The target is the Staphylococcus accessory Sec system protein Asp3.

Target sequence: MQTKYAMPILWRNTNKETYQHGSRIQFHSNGTYFENQLMPSGLQIHLWTMTTQFDQDGCTPNLPILKRGGHYRLIFEVEAHPVESVYFILTFYRKNDTKIKQLMMNHGPKDFEYPKEAYRYDIRMMNASCHRLTFKRMVLTEVQLNDDIQPTLACYDDMVKQVNHIIQRTRALQNANSF

Starting minibinder: SNLTPIQRMFRYVFPEAAEEGARIADREGSLVASRYLVDEFRESGVEEKDFPDFLRVLRMNLEEIARRQ

Predicted starting complex, target first:
Amino acid sequence: MQTKYAMPILWRNTNKETYQHGSRIQFHSNGTYFENQLMPSGLQIHLWTMTTQFDQDGCTPNLPILKRGGHYRLIFEVEAHPVESVYFILTFYRKNDTKIKQLMMNHGPKDFEYPKEAYRYDIRMMNASCHRLTFKRMVLTEVQLNDDIQPTLACYDDMVKQVNHIIQRTRALQNANSF
Amino acid sequence: SNLTPIQRMFRYVFPEAAEEGARIADREGSLVASRYLVDEFRESGVEEKDFPDFLRVLRMNLEEIARRQ
Repeated sequence: MQTKYAMPILWRNTNKETYQHGSRIQFHSNGTYFENQLMPSGLQIHLWTMTTQFDQDGCTPNLPILKRGGHYRLIFEVEAHPVESVYFILTFYRKNDTKIKQLMMNHGPKDFEYPKEAYRYDIRMMNASCHRLTFKRMVLTEVQLNDDIQPTLACYDDMVKQVNHIIQRTRALQNANSF
Repeated sequence: SNLTPIQRMFRYVFPEAAEEGARIADREGSLVASRYLVDEFRESGVEEKDFPDFLRVLRMNLEEIARRQ
């Protein structure tokens, strides 16, 4: 049996997708410091992609090539202030660049399947009122499928009831305002 | 507003799902839309313990959609 390969993902430079307006960004050998007290929530701090142009600054792609149908674990070594004030969005795309799905990850480790129809993926680090952070790395590891955690039917039905109530109330308000 | 960090994250992540849920509710009824939205929550990779925060943000998103129309 072979030990699974751990694939570190670093933040070593800025790119066109890095939020630099009013930001202080310092790249150190042991991690990257980002500070911005005024960045709006919901905006992207940085983007990692599989497809990058090779140049003198980047000898390798930002993200590793993954096996279609493979199972992976993503770990975030990030310290944000306030706590949990950043999150990550993993997006998978078809060859024609349409989105297959997005996975939001607010803390790790998180397991996922690389979809069989996926052609590429990216990872976005997103702001949720972060004032400052230290980004050490993300780590991707190939894992074996484990499905011994399943939600109960009672929990699912209760969730559906609660969402249904909200939808019905919102539609009742909309209908009451119609004329 | 005074959203917690997880709620702020949900406000960014789920607006598109809220828009689609509203369209489904118009076309197929609120129960079908509610199943879609619960499925989107579960497939997003967040923990089920955070479902109350999702509900609060979902309500905000759906109310914004209703005011726009």

Every structure and binding outcome here comes from computational prediction, not from measurement.

The first mutant changes the binder's arginine 42 to glutamate. The arginine, in helix 2, rests against the target's Pro151 and Tyr156. Predicted affinity is on par with the starting design, which stays. Glutamate trades those neighbors for the target's Met159, suggesting that the arginine's contacts are dispensable.

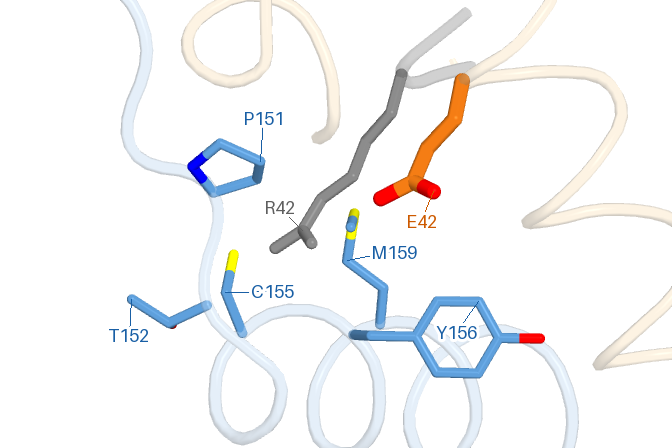
Arginine 42 to glutamate, with the old side chain gray, the new one orange, and target residues including Pro151, Tyr156 and Met159 blue. Only one of the repeated predictions is pictured each time, with dashes for its possible hydrogen bonds; the text counts only contacts that most of the models share.

Alanine 25 to glutamate alters a helix 1 residue that sits against the target's Arg171. The binder is predicted to bind far worse, and no reliable pose emerges. An acid beside arginine sounds attractive, but there may be no room for the longer side chain.

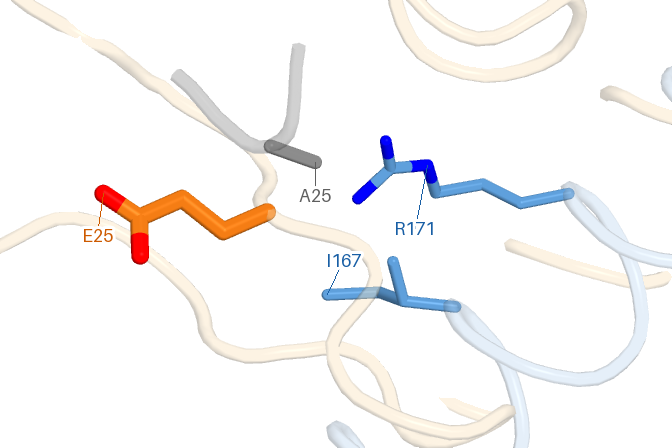
Alanine 25 to glutamate, overlaid on the earlier pose near the target's Ile167 and Arg171.

Arginine 42 to histidine revisits the contact with the target's Pro151 and Tyr156. This mutant matches the starting design in modelled binding. Like glutamate, histidine touches the target's Met159 instead, so the position seems fairly indifferent to charge.

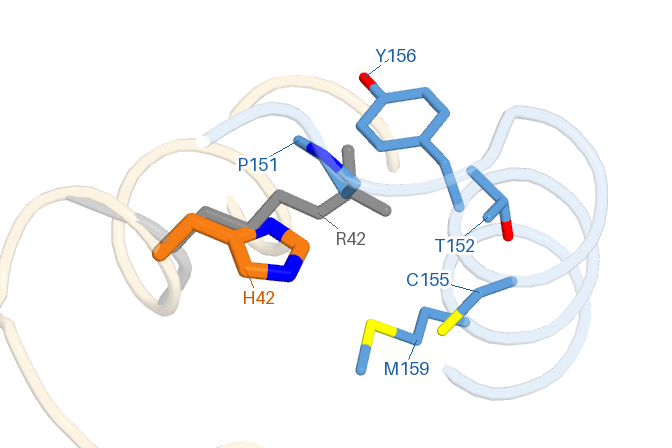
Arginine 42 to histidine, with the target's Pro151, Tyr156 and Met159.

Glycine 29 to tryptophan changes the loop between helices 1 and 2, where the glycine makes no lasting target contact. Engagement is expected to be severely impaired. There is no dependable pose to inspect, but the turn may need glycine's small size or backbone freedom.

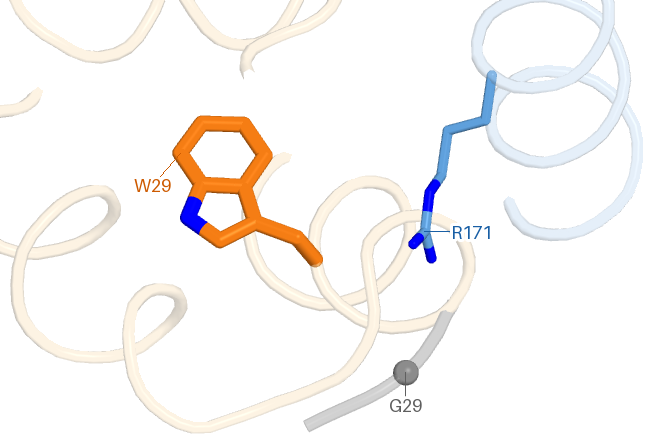
Glycine 29 to tryptophan, overlaid on the earlier pose near the target's Arg171.

Glycine 29 to aspartate puts a smaller, charged side chain at the same noncontacting spot. Predictions have it binding far less avidly than the starting design, again without a trustworthy pose. That such different replacements both fail points to a loop shape that depends on glycine.

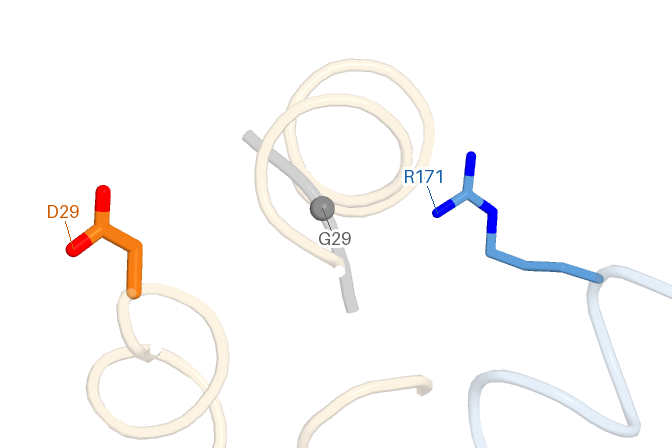
Glycine 29 to aspartate, overlaid on the earlier pose near the target's Arg171.

Glutamate 43 to aspartate shortens a helix 2 residue that only grazes the target's Gln102 and Leu103. Computed binding is essentially unaltered. Aspartate keeps both the charge and the glancing contact, which probably explains the tie.

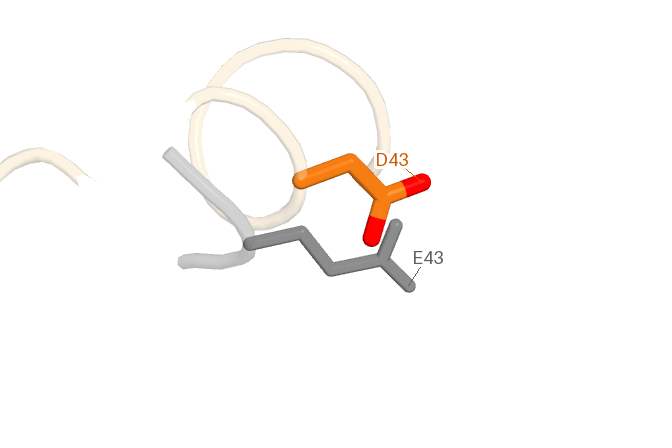
Glutamate 43 to aspartate, with no target residue near enough to draw.

Serine 44 to phenylalanine comes at the end of helix 2, where the binder's backbone hydrogen-bonds to the backbone of the target's Met104. In silico, affinity is level with the starting design. The bond survives and the ring lies against the target's Gln102, Leu103 and Met104, but the added contact brings no evident benefit.

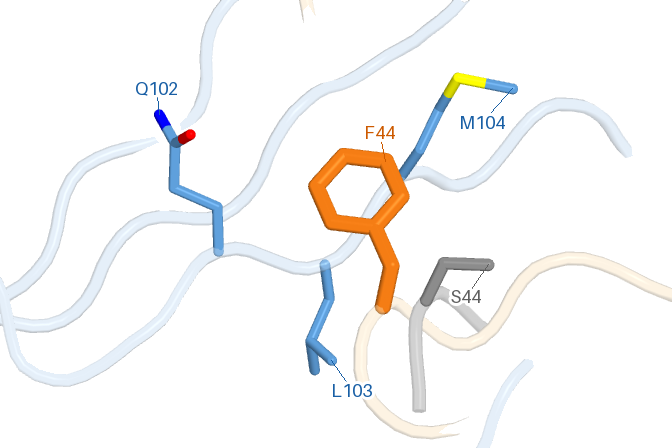
Serine 44 to phenylalanine, with the target's Gln102, Leu103 and Met104.

Phenylalanine 10 to serine removes a helix 1 ring that leans on the target's Met104. The mutant is predicted to bind about the same, so the starting design stays. Serine has no stable target contact, and the binder's Met9 and Gly45 lose their links to the target's Tyr87 and Lys110, respectively. The contacts don't explain why this costs so little.

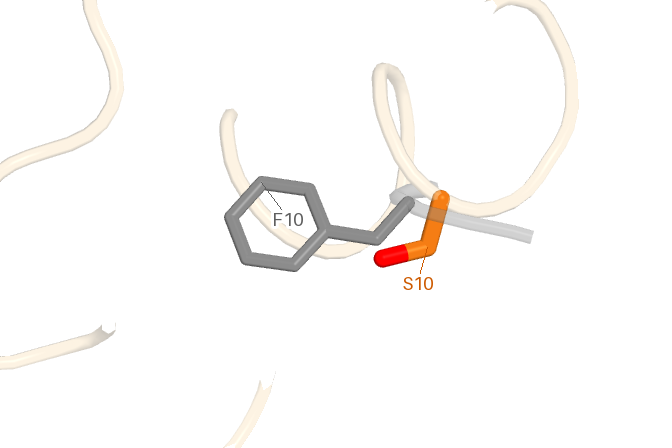
Phenylalanine 10 to serine, with the old binder overlaid on the new pose and no target residue near enough to draw.

Valine 13 to glutamate puts a charge where helix 1 meets the target's Tyr87 and Met104. This mutant outperforms the starting design in predicted binding and becomes the best design so far. Glutamate keeps both neighbors and adds a hydrogen bond to Tyr87, a plausible source of the gain. Nearby, the binder's Pro5 picks up the target's Ser85, while its Met9 leaves the target's Asn106.

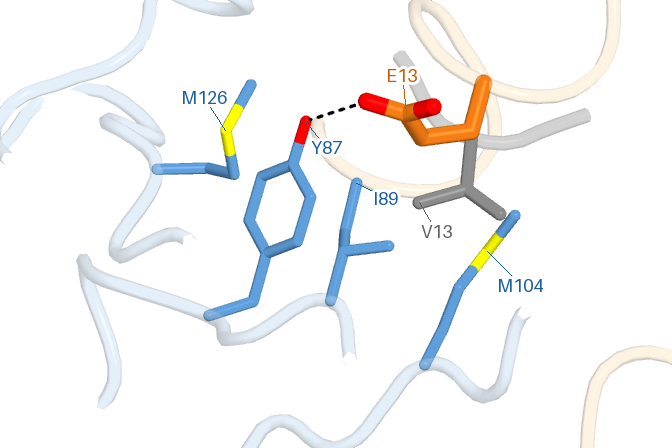
Valine 13 to glutamate, with the target's Tyr87, Ile89, Met104 and Met126.

With Glu13 carried forward, leucine 31 to valine trims a helix 2 residue that brushes the target's Val160 and Asn164. Engagement is expected to be preserved, and leucine stays. Valine skims only Asn164, consistent with a peripheral position.

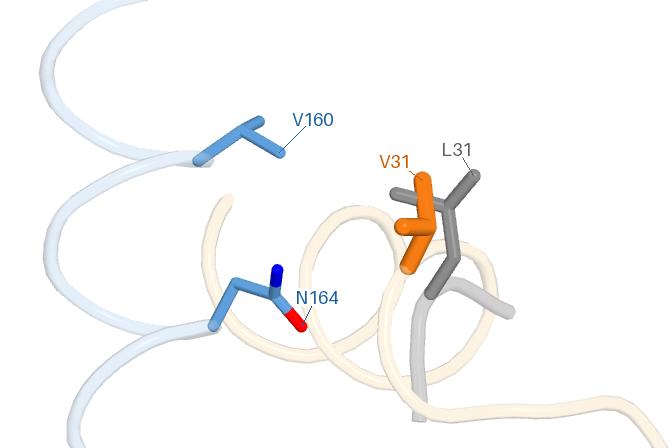
Leucine 31 to valine, with the target's Val160 and Asn164.

Proline 5 to tryptophan enlarges a residue early in helix 1 that nestles against the target's Glu84 and Ser85. As modelled, it binds less avidly than the best design so far. Tryptophan spreads over the target's Glu84, Tyr87, Met105 and Asn106, while the binder's Arg8 abandons the target's Ser129 for the backbone of Glu84. The bulky ring may unsettle how this helix sits.

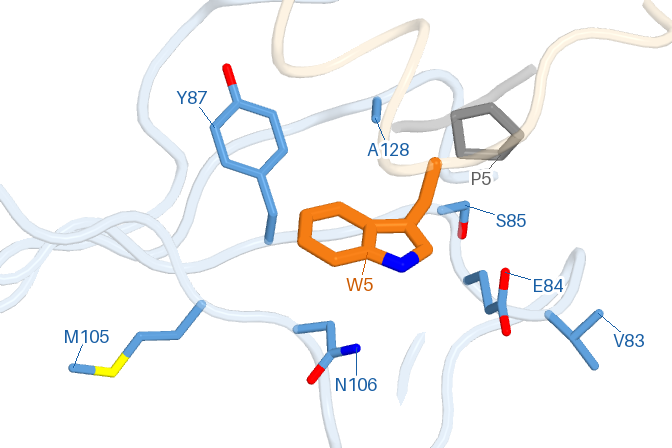
Proline 5 to tryptophan, with the target's Glu84, Ser85, Tyr87, Met105 and Asn106.

Glycine 45 to leucine alters the loop after helix 2, whose backbone hydrogen-bonds to the target's Lys110. Predicted binding is reduced. Yet that bond remains, leucine reaches the target's Leu103, and the binder gains a salt bridge from Glu47 to Lys110 and a hydrogen bond from Ser30 to the target's Gln168. These contacts don't account for the loss, though loop strain might.

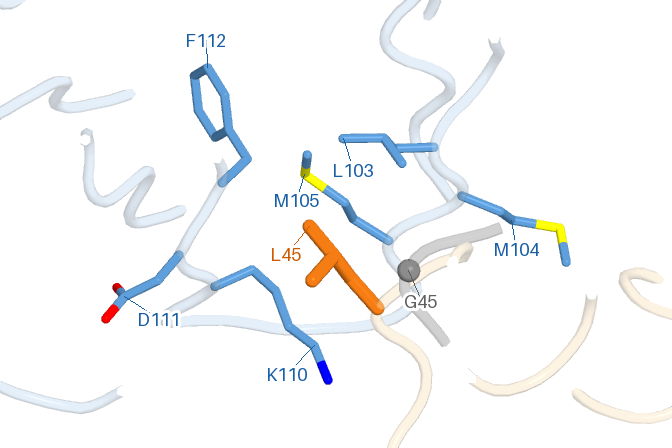
Glycine 45 to leucine, with the target's Leu103, Met104 and Lys110.

Tyrosine 12 to histidine shrinks a helix 1 ring that now lies against the target's Ser41 and Gly42. Computed affinity improves, making this the best design so far. Histidine keeps those contacts and hydrogen-bonds to Ser41 and the backbone of Gly42. Either the new bonds or the smaller size could be responsible.

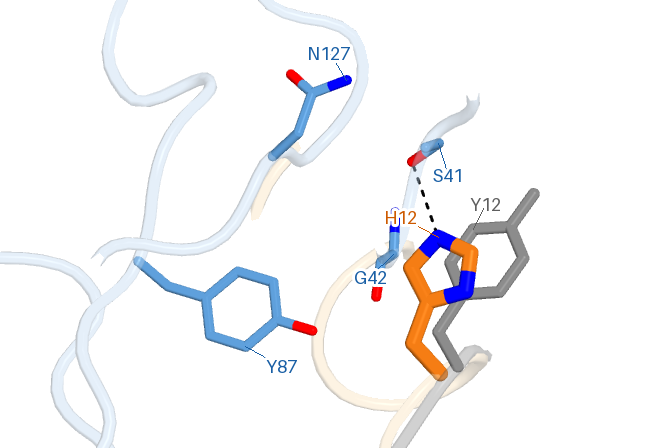
Tyrosine 12 to histidine, with the target's Ser41, Gly42, Tyr87 and Asn127.

Histidine 12 to alanine removes that ring, along with its bonds to the target's Ser41 and Gly42. The mutant is predicted to bind about as well, and histidine stays. Alanine scarcely reaches the target's Gly42 and Tyr87, so the earlier gain probably owes more to losing the bulky tyrosine than to forming hydrogen bonds.

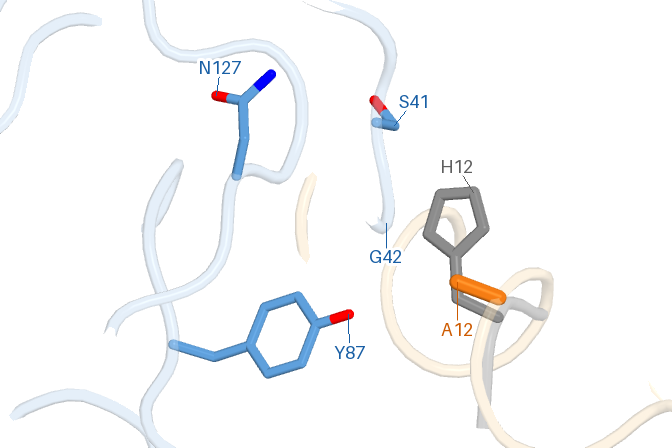
Histidine 12 to alanine, with the target's Ser41, Gly42, Tyr87 and Asn127.

Arginine 8 to isoleucine replaces a helix 1 residue that touches the target's Ala128 and hydrogen-bonds to its Ser129. This mutant beats the best design so far in modelled binding and takes its place. Isoleucine keeps only Ala128, the binder's Met9 gains contact with the target's Met104, and its His12 loses the bond to the target's Ser41. A compact nonpolar side chain may suit Ala128 better than a long, charged one.

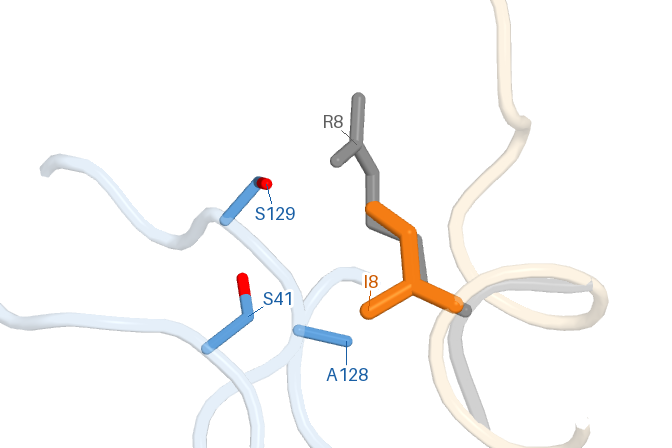
Arginine 8 to isoleucine, with the target's Ser41, Ala128 and Ser129.

Glutamate 13 to lysine reverses the charge of the residue that bonds to the target's Tyr87 and touches its Met104. Engagement is expected to be greatly impaired. Lysine keeps Met104 but loses Tyr87 entirely, and the binder's Phe14 slips off Met104. Lysine's charged tip cannot accept a hydrogen bond, which supports the idea that glutamate's bond matters.

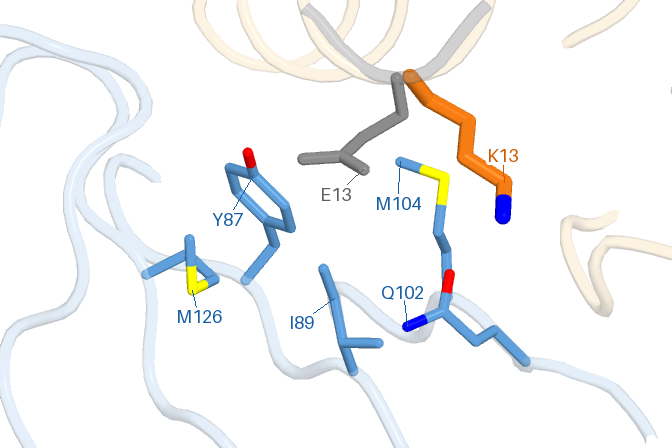
Glutamate 13 to lysine, with the target's Tyr87, Ile89, Gln102, Met104 and Met126.

Lysine 49 to arginine changes a helix 3 residue in faint contact with the target's His107. Predictions have it binding much as before, so lysine stays. Arginine forms a hydrogen bond to His107, but at the interface's edge, competition from water may leave such a bond worth little.

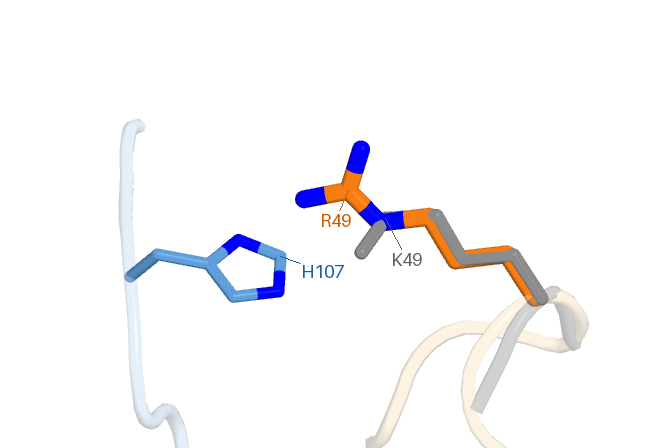
Lysine 49 to arginine, with the target's His107.

Valine 38 to tyrosine enlarges a helix 2 residue tucked among the target's Tyr156, Met159, Val160 and Val163. Computed binding is reduced relative to the best design so far. Both tyrosine and the binder's Leu58 lose touch with Val163, although the binder's Leu37 gains the target's Ile167. The ring is probably too large for a spot that valine fits snugly.

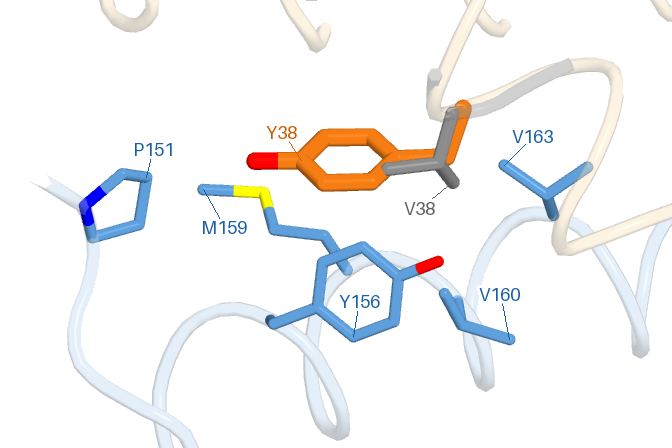
Valine 38 to tyrosine, with the target's Tyr156, Met159, Val160 and Val163.

The best design overall combines arginine 8 to isoleucine, tyrosine 12 to histidine and valine 13 to glutamate. It is predicted to bind far better than the starting design, with a confidently modelled interface.

Final sequence: SNLTPIQIMFRHEFPEAAEEGARIADREGSLVASRYLVDEFRESGVEEKDFPDFLRVLRMNLEEIARRQ

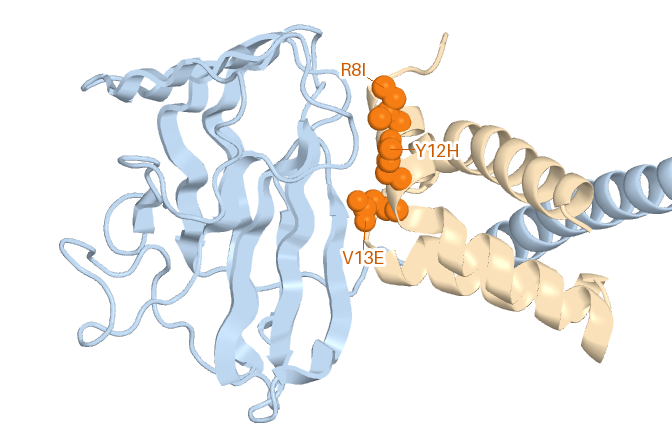
The whole final complex, with the target pale blue, the binder pale orange and the mutated side chains as orange spheres.

What does Asp3 want from a binder? The predictions favor a nonpolar face along the target helix bearing Met159, Val163 and Ile167, supplied by the binder's Leu37, Val38, Phe51, Leu55, Leu58 and Leu62. Around it, the binder's Asp26, Ser30 and Asp39 make polar links to the target's Arg171, Asn164 and Tyr156, respectively. Of these binder positions, only 38 is tested, and it prefers compact valine to tyrosine.

The predicted gains all lie in the binder's helix 1: a nonpolar side chain at 8, something smaller than tyrosine at 12, and a hydrogen-bond acceptor such as glutamate at 13, facing the target's Tyr87. Binder positions 10, 31, 42, 43, 44 and 49 tolerate the mutations tried. The predictions also favor keeping the binder's loop glycines at 29 and 45 and its small alanine at 25, while avoiding lysine at 13 and bulky rings at 5 and 38.